Client: The target is a four-helix bundle copper-binding protein from Subtercola vilae, and the binder is a 72-residue minibinder. These are the two sequences.
Target: MNVESLLSIVLSVEIVNAREALWAQLSECIDACAIASEAATDCADECVRFDCDAGSRSVFLLTLDCMAICDAVATSLQHFTGAYPDVTRAIVTGCRSVVETCVWAGLNAHRPGAGHLFWIASCARVERACSKLLQALDTRFEST
Starting binder: MTKEEQIMELAKDLPEEIIEAVKILLEIIKEDSDDGNPPSSIREIEILVKLLSDVLPKEQLAEMLKLLMEMV

In silico complex, binder last:
């Protein structure tokens, strides 16, 4: 086997591995967003039912933002084609910022219930999934 | 028993939503430990401790924290 044939094989493996990594990170981000949106809905319902103070009202508004951005990201990623990776980067970056804020605000709200803990944990999962997806997008598609 | 299994044993009698939240955070911590990225896991450990402090006895929470710090 000559050097050119070996280089061709190595490049082919690298391309396949990068595509498989991107698909895995897309799938994880979709799943994480779906779970976080449902958890945020449950937290919002609890806030409406249990009469929240001013600090809890700020968290309530963030649960609405969490639902909206996570639903939008999950929908967008389900029809990802790679044609416009900068658009995908922008929405995923925005989602990461929202869920990071949700984790911080949720921790400071001091409302420890089973649904509240699950929502915060699901936001942490979305933040991690967004970060890994952005890394995979950068590997697959050079930013200009 | 792995440290993960010991941690889940400490949480086994909690409501299912709390067990699921512990699983989510523990998976994040494990992935960071395997990747050799220690700073991110401290936040997830703080989340666990803060939110479980009202539902676990102090002795069980302290044991869980010891196991988590050994994973990092």
How does the starting design sit?

Consultant: Two binder helices do the work. On helix 2, I18, A21, I24, L25 and I28 line an apolar face against the target's A114, L117, F118, A121 and A124. E20 also packs against F118, while E31 and D32 form salt bridges with the target's K132 and R128. On helix 3, I47 and L51 cover L107 and I120, with L51 also reaching L117. K50 packs against L107 and its side chain hydrogen-bonds to that residue's backbone, and R43 pairs with E127. One awkward spot is E17, which packs on A114 but lies near D42, a target residue of like charge. These are computer predictions of structure and binding, the latter read from a model's score for the interface; nothing is measured.

Client: The first round makes two substitutions, A to L at position 21 and L to Q at position 51. What happens?

Consultant: The pair is computed to be strongly unfavorable, so the starting design remains the best design so far. A21 touches L117 and F118, and L51 touches L107, L117 and I120. With both changed, the model finds no reliable placement. Perhaps polar glutamine suits that apolar patch poorly, but the larger residue at 21 could matter as well.

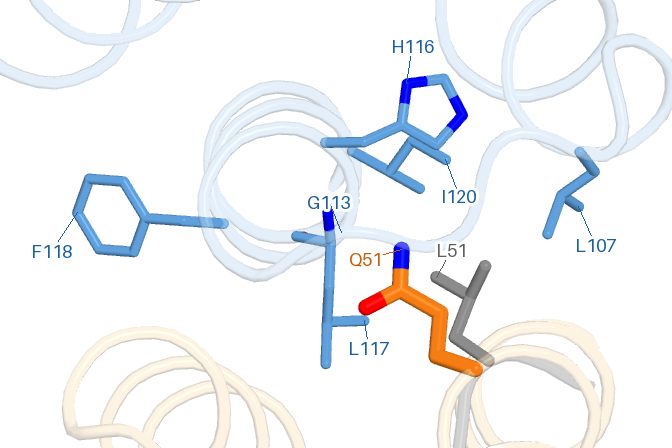
L to Q at position 51, old side chain gray and new one orange, laid onto the earlier pose near the target's L107, L117, F118 and I120 in blue. The close-ups each come from a single predicted structure, whose polar contacts are dashed; only those that persist from model to model count as bonds in the text.

Client: Next, D to E at position 32, on helix 2 facing R128?

Consultant: It is computed to be neither favorable nor unfavorable, and the design is not carried forward. D32 has a salt bridge with R128; E32 keeps it and adds packing on the same residue, while I28 gains contact with R125. Both side chains are acidic, which probably explains why so little changes.

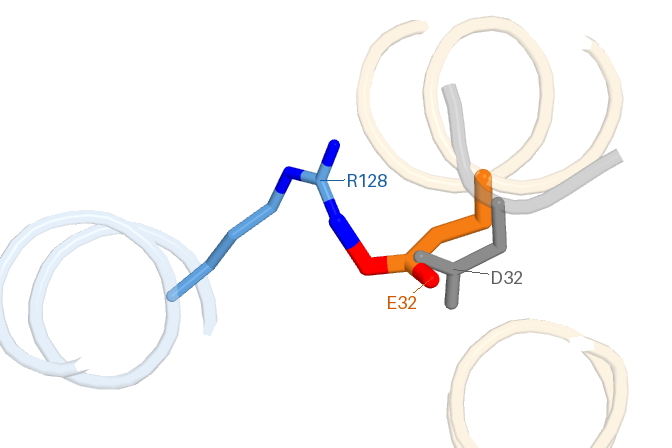
D to E at position 32, beside the target's R128.

Client: The next round changes three helix 2 residues: I to V at position 18, E to F at position 20 and I to E at position 28.

Consultant: Together they are computed to be strongly unfavorable, and the best design so far stands. I18 packs on A114 and L117, E20 on F118, and I28 on A124; the variant has no dependable predicted pose. A charge at 28, facing an alanine, is a plausible problem, though the round cannot separate the three.

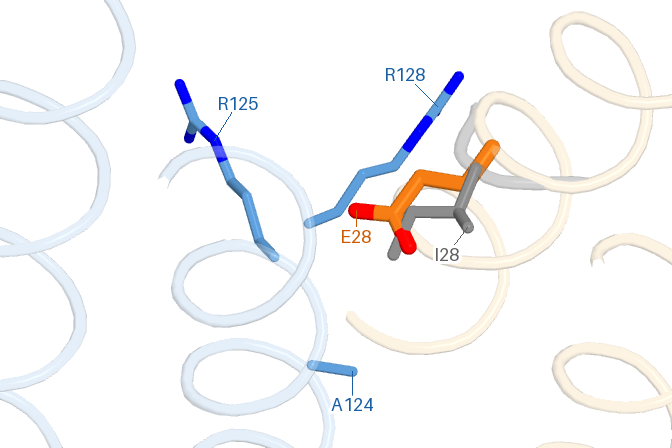
I to E at position 28, near the target's A124, R125 and R128.

Client: What about a single substitution, I to L at position 24, in the middle of helix 2?

Consultant: Alone, it is computed to be strongly unfavorable, and it is dropped. I24 touches F118, A121 and R125, and with L24 the predicted placement is lost. The two side chains match in size and polarity, so the site may be sensitive to shape; the contacts themselves don't settle it.

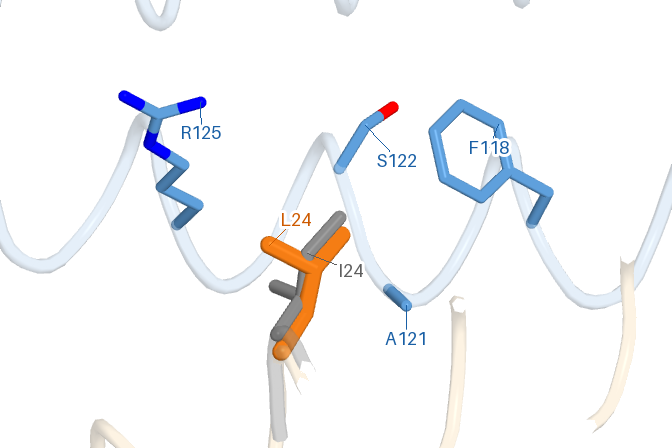
I to L at position 24, near the target's F118, A121 and R125.

Client: Then A to L at position 21 returns, this time with E to N at position 31.

Consultant: This too is computed to be strongly unfavorable, leaving the best design so far unchanged. A21 sits against L117 and F118, and E31 holds a salt bridge with K132. Asparagine has no charge to offer that lysine, which may contribute, but so may the bulkier residue at 21. The model offers no trustworthy pose to compare.

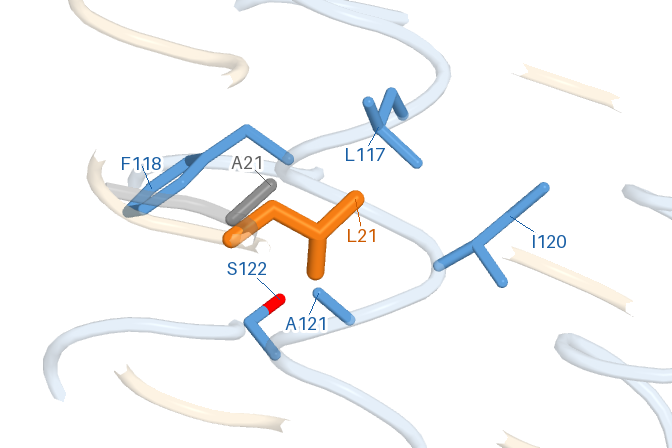
A to L at position 21, laid onto the earlier pose near the target's L117, F118 and A121.

Client: Another triple: I to Y at position 24, I to V at position 28 and I to G at position 47, the last on helix 3.

Consultant: The set is computed to be strongly unfavorable and goes no further. I24 covers F118, A121 and R125, I28 covers A124, and I47 covers L107 and I120. No confident arrangement replaces them. Glycine has no side chain to fill the space at 47, one likely cost among three changes.

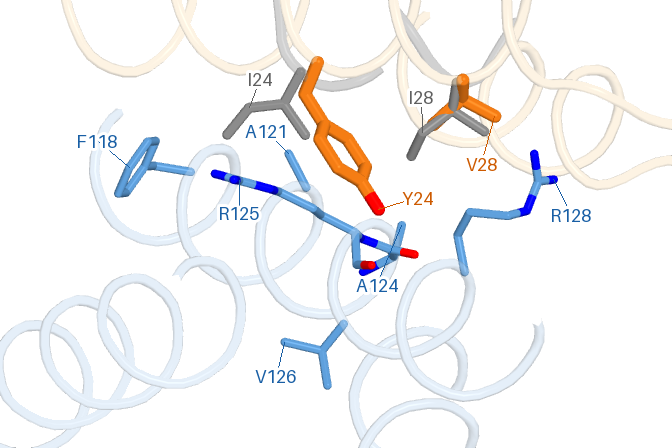
I to Y at position 24 and I to V at position 28, laid onto the earlier pose near the target's F118, A121, A124 and R125.

Client: And I to V at position 24, R to Y at position 43 and I to M at position 47?

Consultant: Again, the combination is computed to be strongly unfavorable, and the best design so far holds. The apolar contacts of I24 and I47 are at stake, along with the salt bridge from R43 to the target's E127. Tyrosine cannot supply the positive charge for that bridge, a probable loss, yet the blame can't be divided.

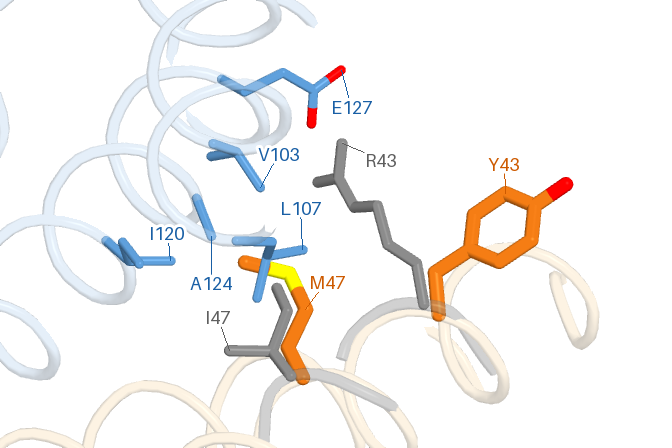
I to M at position 47 and R to Y at position 43, laid onto the earlier pose near the target's L107, I120 and E127.

Client: The next round has A to R at position 21, L to Y at position 25 and L to A at position 52.

Consultant: It is computed to be strongly unfavorable, so nothing is kept. A21 lies on L117 and F118, L25 on A121, while L52 only grazes L117. A large charged arginine probably fits badly where a small alanine meets apolar residues. With no stable prediction for the variant, the other two changes can't be cleared.

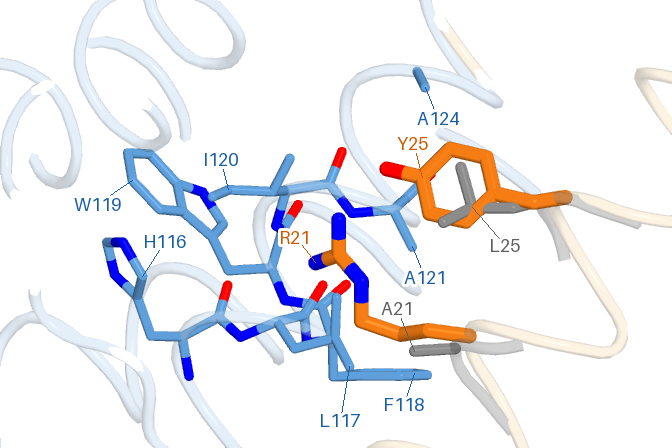
A to R at position 21 and L to Y at position 25, laid onto the earlier pose near the target's L117, F118 and A121.

Client: What of I to F at position 18, I to S at position 24 and K to N at position 50?

Consultant: These three are computed to be strongly unfavorable, and the best design so far stays put. I18 packs on A114 and L117, I24 on F118, A121 and R125, and K50 on L107, with its hydrogen bond. Serine is small and polar, so it likely gives up apolar contact at 24; the separate effects remain unknown.

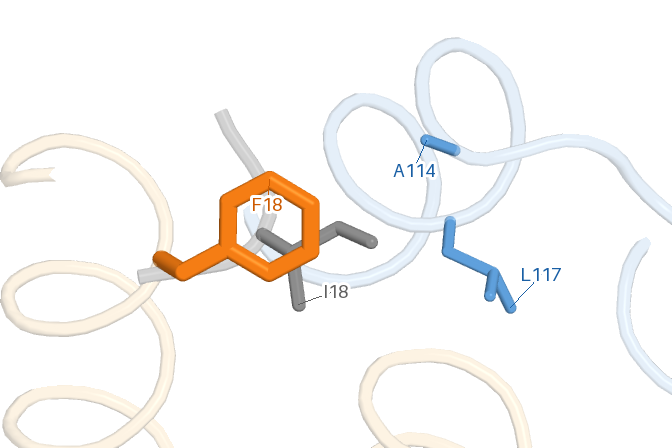
I to F at position 18, near the target's A114 and L117.

Client: Now A to V at position 21, I to M at position 24 and L to Y at position 51.

Consultant: The trio is computed to be plainly unfavorable, and it is set aside. All three residues belong to the apolar core, touching L117, F118, I120 and their neighbors. The new pose is too uncertain to read. Tyrosine's bulk and polar hydroxyl may sit poorly at 51, but no single change can be singled out.

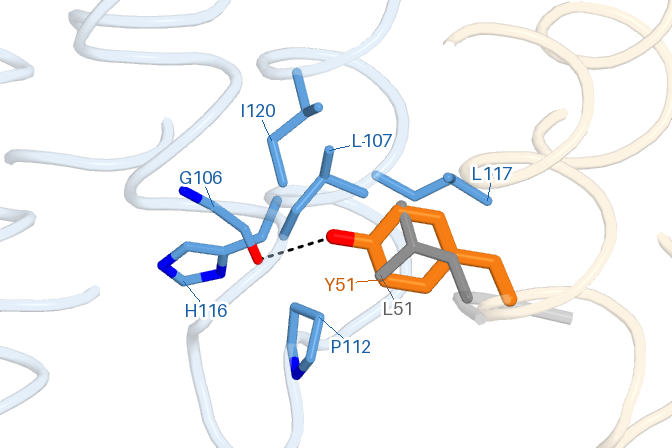
L to Y at position 51, near the target's L107, L117 and I120.

Client: Then E to F at position 20 with K to Y at position 50?

Consultant: That pair is computed to be plainly unfavorable, and the best design so far is retained. Here the pose is readable. F20 still packs on F118, and Y50 keeps the backbone hydrogen bond and packing at L107 while adding packing and a hydrogen bond with H110. Even the like-charge approach of E17 to D42 disappears. The contacts don't explain the poorer result.

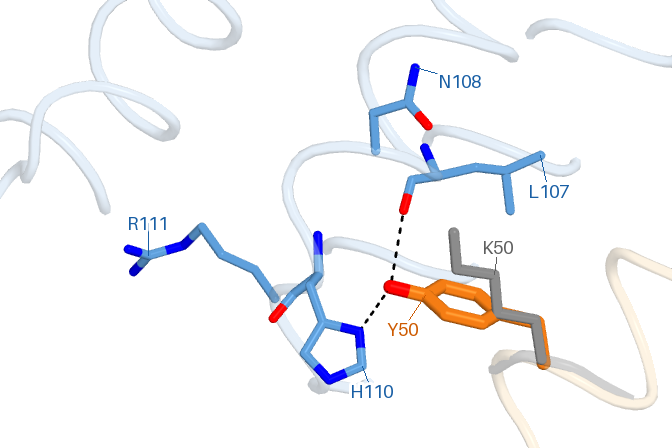
K to Y at position 50, near the target's L107 and H110.

Client: Next, E to K at position 17 and I to V at position 47.

Consultant: On balance the pair is computed to be neutral, so it isn't adopted. K17 keeps A114, adds F118 and removes the like charge near D42. The smaller V47 keeps L107 but loses I120. Elsewhere, I28 gains R125 and D35 gains a salt bridge with K132. Gains and losses may simply offset each other.

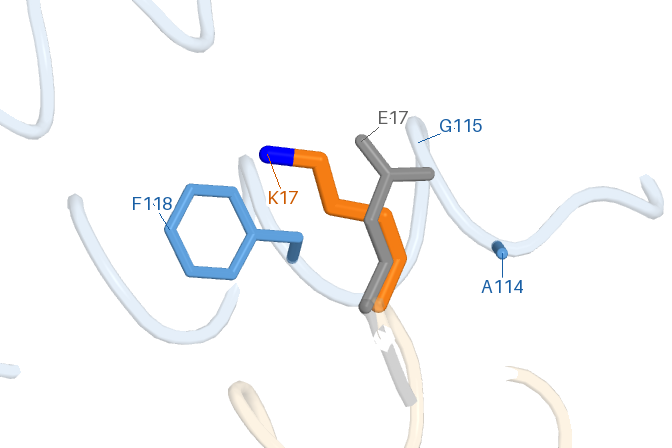
E to K at position 17, near the target's A114, G115 and F118.

Client: And I to L at position 28 by itself?

Consultant: This one is computed to be plainly favorable, and it becomes the best design so far. I28 touches only A124; L28 touches A124, R125 and R128, and its backbone hydrogen-bonds to R128. D35 gains a salt bridge with K132, and E44 one with R128. The wider contact is a likely reason, since the substitution stands alone.

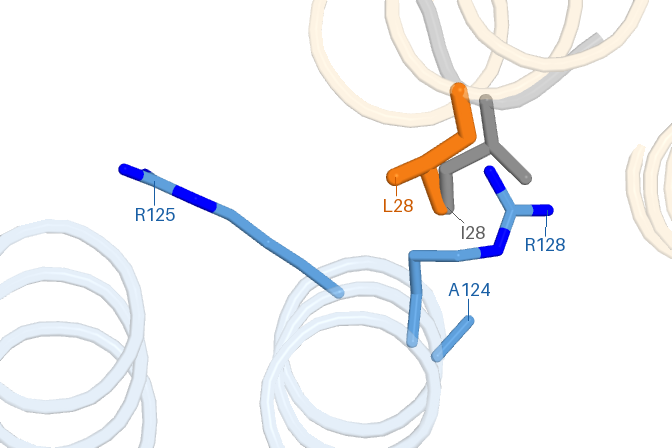
I to L at position 28, near the target's A124, R125 and R128.

Client: Starting from the L28 design, the next round takes I to L at position 18, D to Y at position 32 and D to V at position 54.

Consultant: It is computed to be plainly unfavorable, so the L28 design stays in place. L18 keeps both A114 and L117. Y32 still packs on R128 but loses the salt bridge, as tyrosine carries no acid; V54 loses a marginal touch on P112. D35 now pairs with R128, but E44 no longer does, and A21 loses L117. The missing charge at 32 may matter, without being proven the cause.

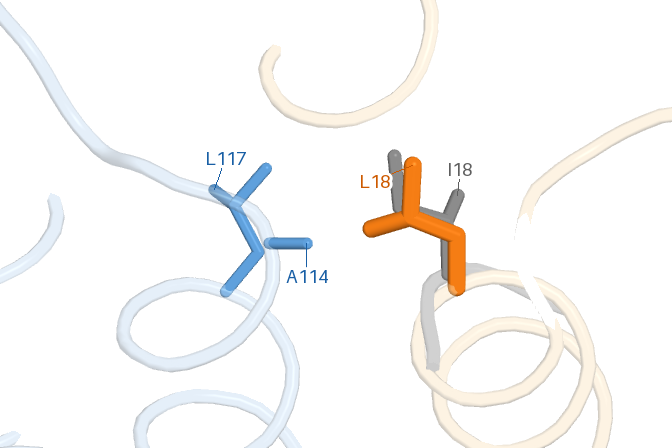
I to L at position 18, near the target's A114 and L117.

Client: A to D at position 21, alone?

Consultant: Alone, it is computed to be strongly unfavorable, and the L28 design remains. A21 rests against L117 and F118, and the model can't place the D21 variant with confidence. A negative charge beside two apolar side chains is the likely trouble.

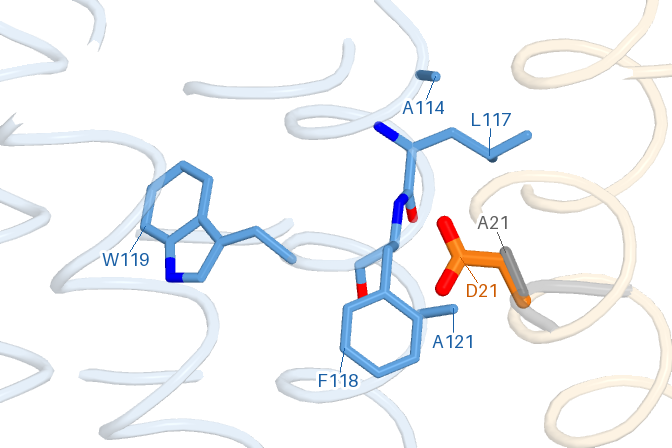
A to D at position 21, laid onto the earlier pose near the target's L117 and F118.

Client: Now I to V at position 18 together with L to I at position 51.

Consultant: The pair is computed to be strongly favorable and becomes the best design so far. V18 keeps A114 and L117; I51 keeps L117 and I120 but gives up L107. D35 gains a salt bridge with R128, D32 packs on R128, and R43 reaches W104, while E44 loses its salt bridge. Both new side chains stay apolar, which suits the site, but the contacts don't account for so large a gain or show which change drives it.

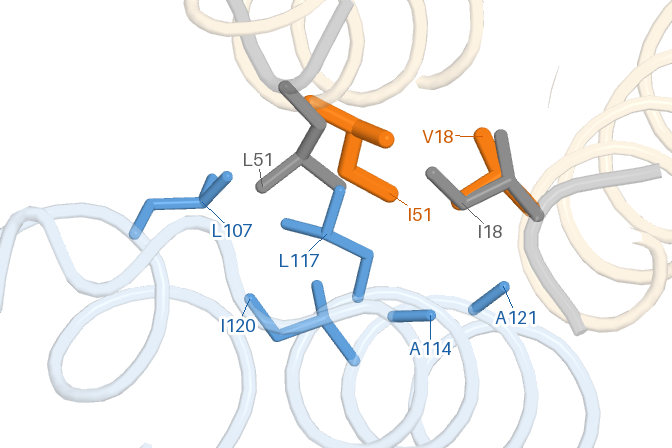
L to I at position 51 and I to V at position 18, near the target's A114, L117 and I120.

Client: From there, K to I at position 50?

Consultant: It is computed to be plainly unfavorable, and the design with V18 and I51 is kept. I50 still packs on L107, as K50 does. Yet V18 loses L117, I51 loses I120 and E46 loses W104. Removing a positive charge may disturb the fit, though the contacts show only the losses.

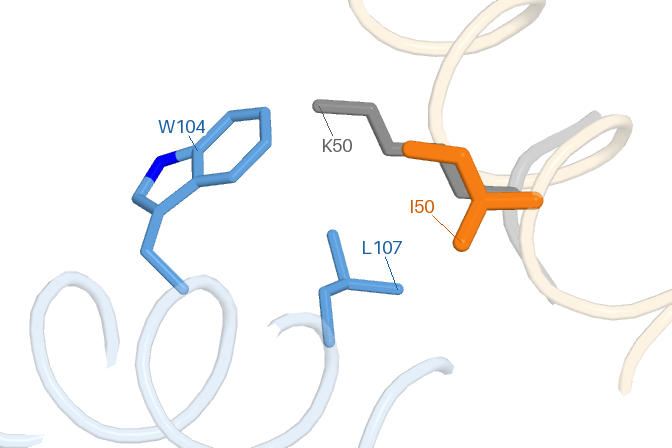
K to I at position 50, near the target's W104 and L107.

Client: And L to E at position 65, on helix 4?

Consultant: That substitution is computed to be plainly unfavorable and is not carried forward. Neither residue makes steady contact with the target. L28, E31 and E44 gain polar contacts with R128 or K132, while V18 loses L117, E46 loses W104 and D35 loses its bridge to R128. The contact changes are mixed and don't explain the result.

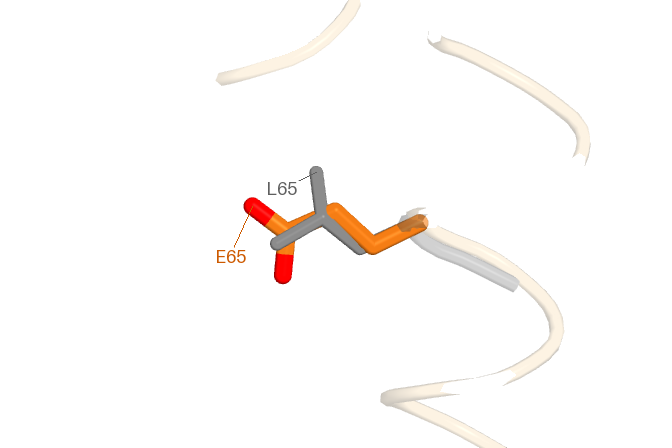
L to E at position 65, with no target residue close enough to be drawn.

Client: Next, E to L at position 17, E to Q at position 31 and E to H at position 44.

Consultant: Together they are computed to be plainly favorable, giving a new best design. E17 packs on A114 and hydrogen-bonds to the backbone of G115; L17 trades that bond for packing on both A114 and F118. Q31 replaces a salt bridge to R128 with a hydrogen bond and packing, and H44 packs on R128 where E44 barely reaches it. V55 gains P112, and D32 loses its packing on R128. Apolar L17 plausibly suits its neighbors, but credit can't be assigned among the three.

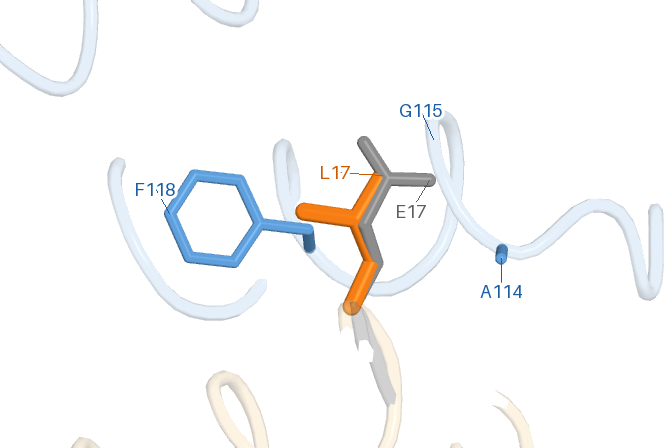
E to L at position 17, near the target's A114, G115 and F118.

Client: Which design stands at the end, and how does it differ from the start?

Consultant: The last one is the best overall, computed to be strongly favorable against the start, with a confident predicted interface. It carries L17, V18, L28, Q31, H44 and I51.
Final binder: MTKEEQIMELAKDLPELVIEAVKILLELIKQDSDDGNPPSSIRHIEILVKILSDVLPKEQLAEMLKLLMEMV

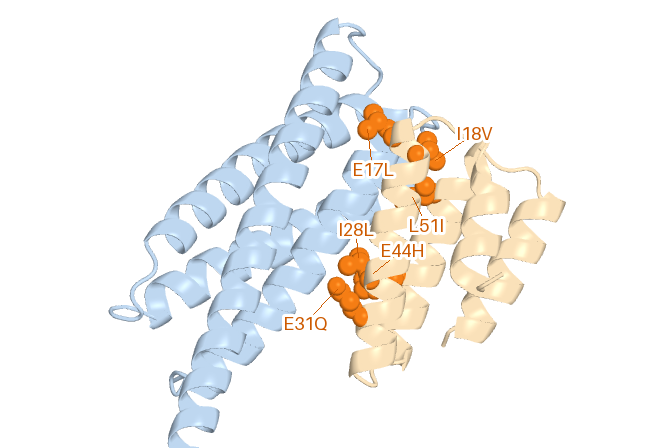
The whole final complex, target pale blue and binder pale orange, with the side chains that differ from the start as orange spheres.

Client: So what does this target want from a binder?

Consultant: The predictions favor an apolar stripe on helix 2 against A114, L117, F118, A121 and A124. Position 24 wants isoleucine: leucine alone is strongly unfavorable, and every combination that changes I24 also fares poorly. Position 21 favors small, uncharged alanine; aspartate alone is strongly unfavorable, and L, R and V appear only in unfavorable combinations. Position 28 favors leucine, the clearest single gain. Apolar residues also suit 17, 18 and 51, though L17, V18 and I51 gain only in company, and V18 also appears in an early unfavorable set.

Around R128 and K132, the predictions favor keeping acids at 32 and 35: E32 is neutral, and the round that removes the acid at 32 is unfavorable, though not by that change alone. Q31 and H44 work there as part of a favorable trio. On helix 3, K50 is best kept beside L107, since isoleucine alone is unfavorable and Y and N appear only in unfavorable combinations. R43 pairs with E127, and an apolar residue at 47 covers L107, with valine tolerated in a neutral pair.

What to avoid is charge in the apolar stripe, seen most clearly at 21, and casual swaps at 24, even conservative ones. Position 65 adds a caution: a residue far from the target can still matter. And an added contact is no guarantee, as Y50 shows.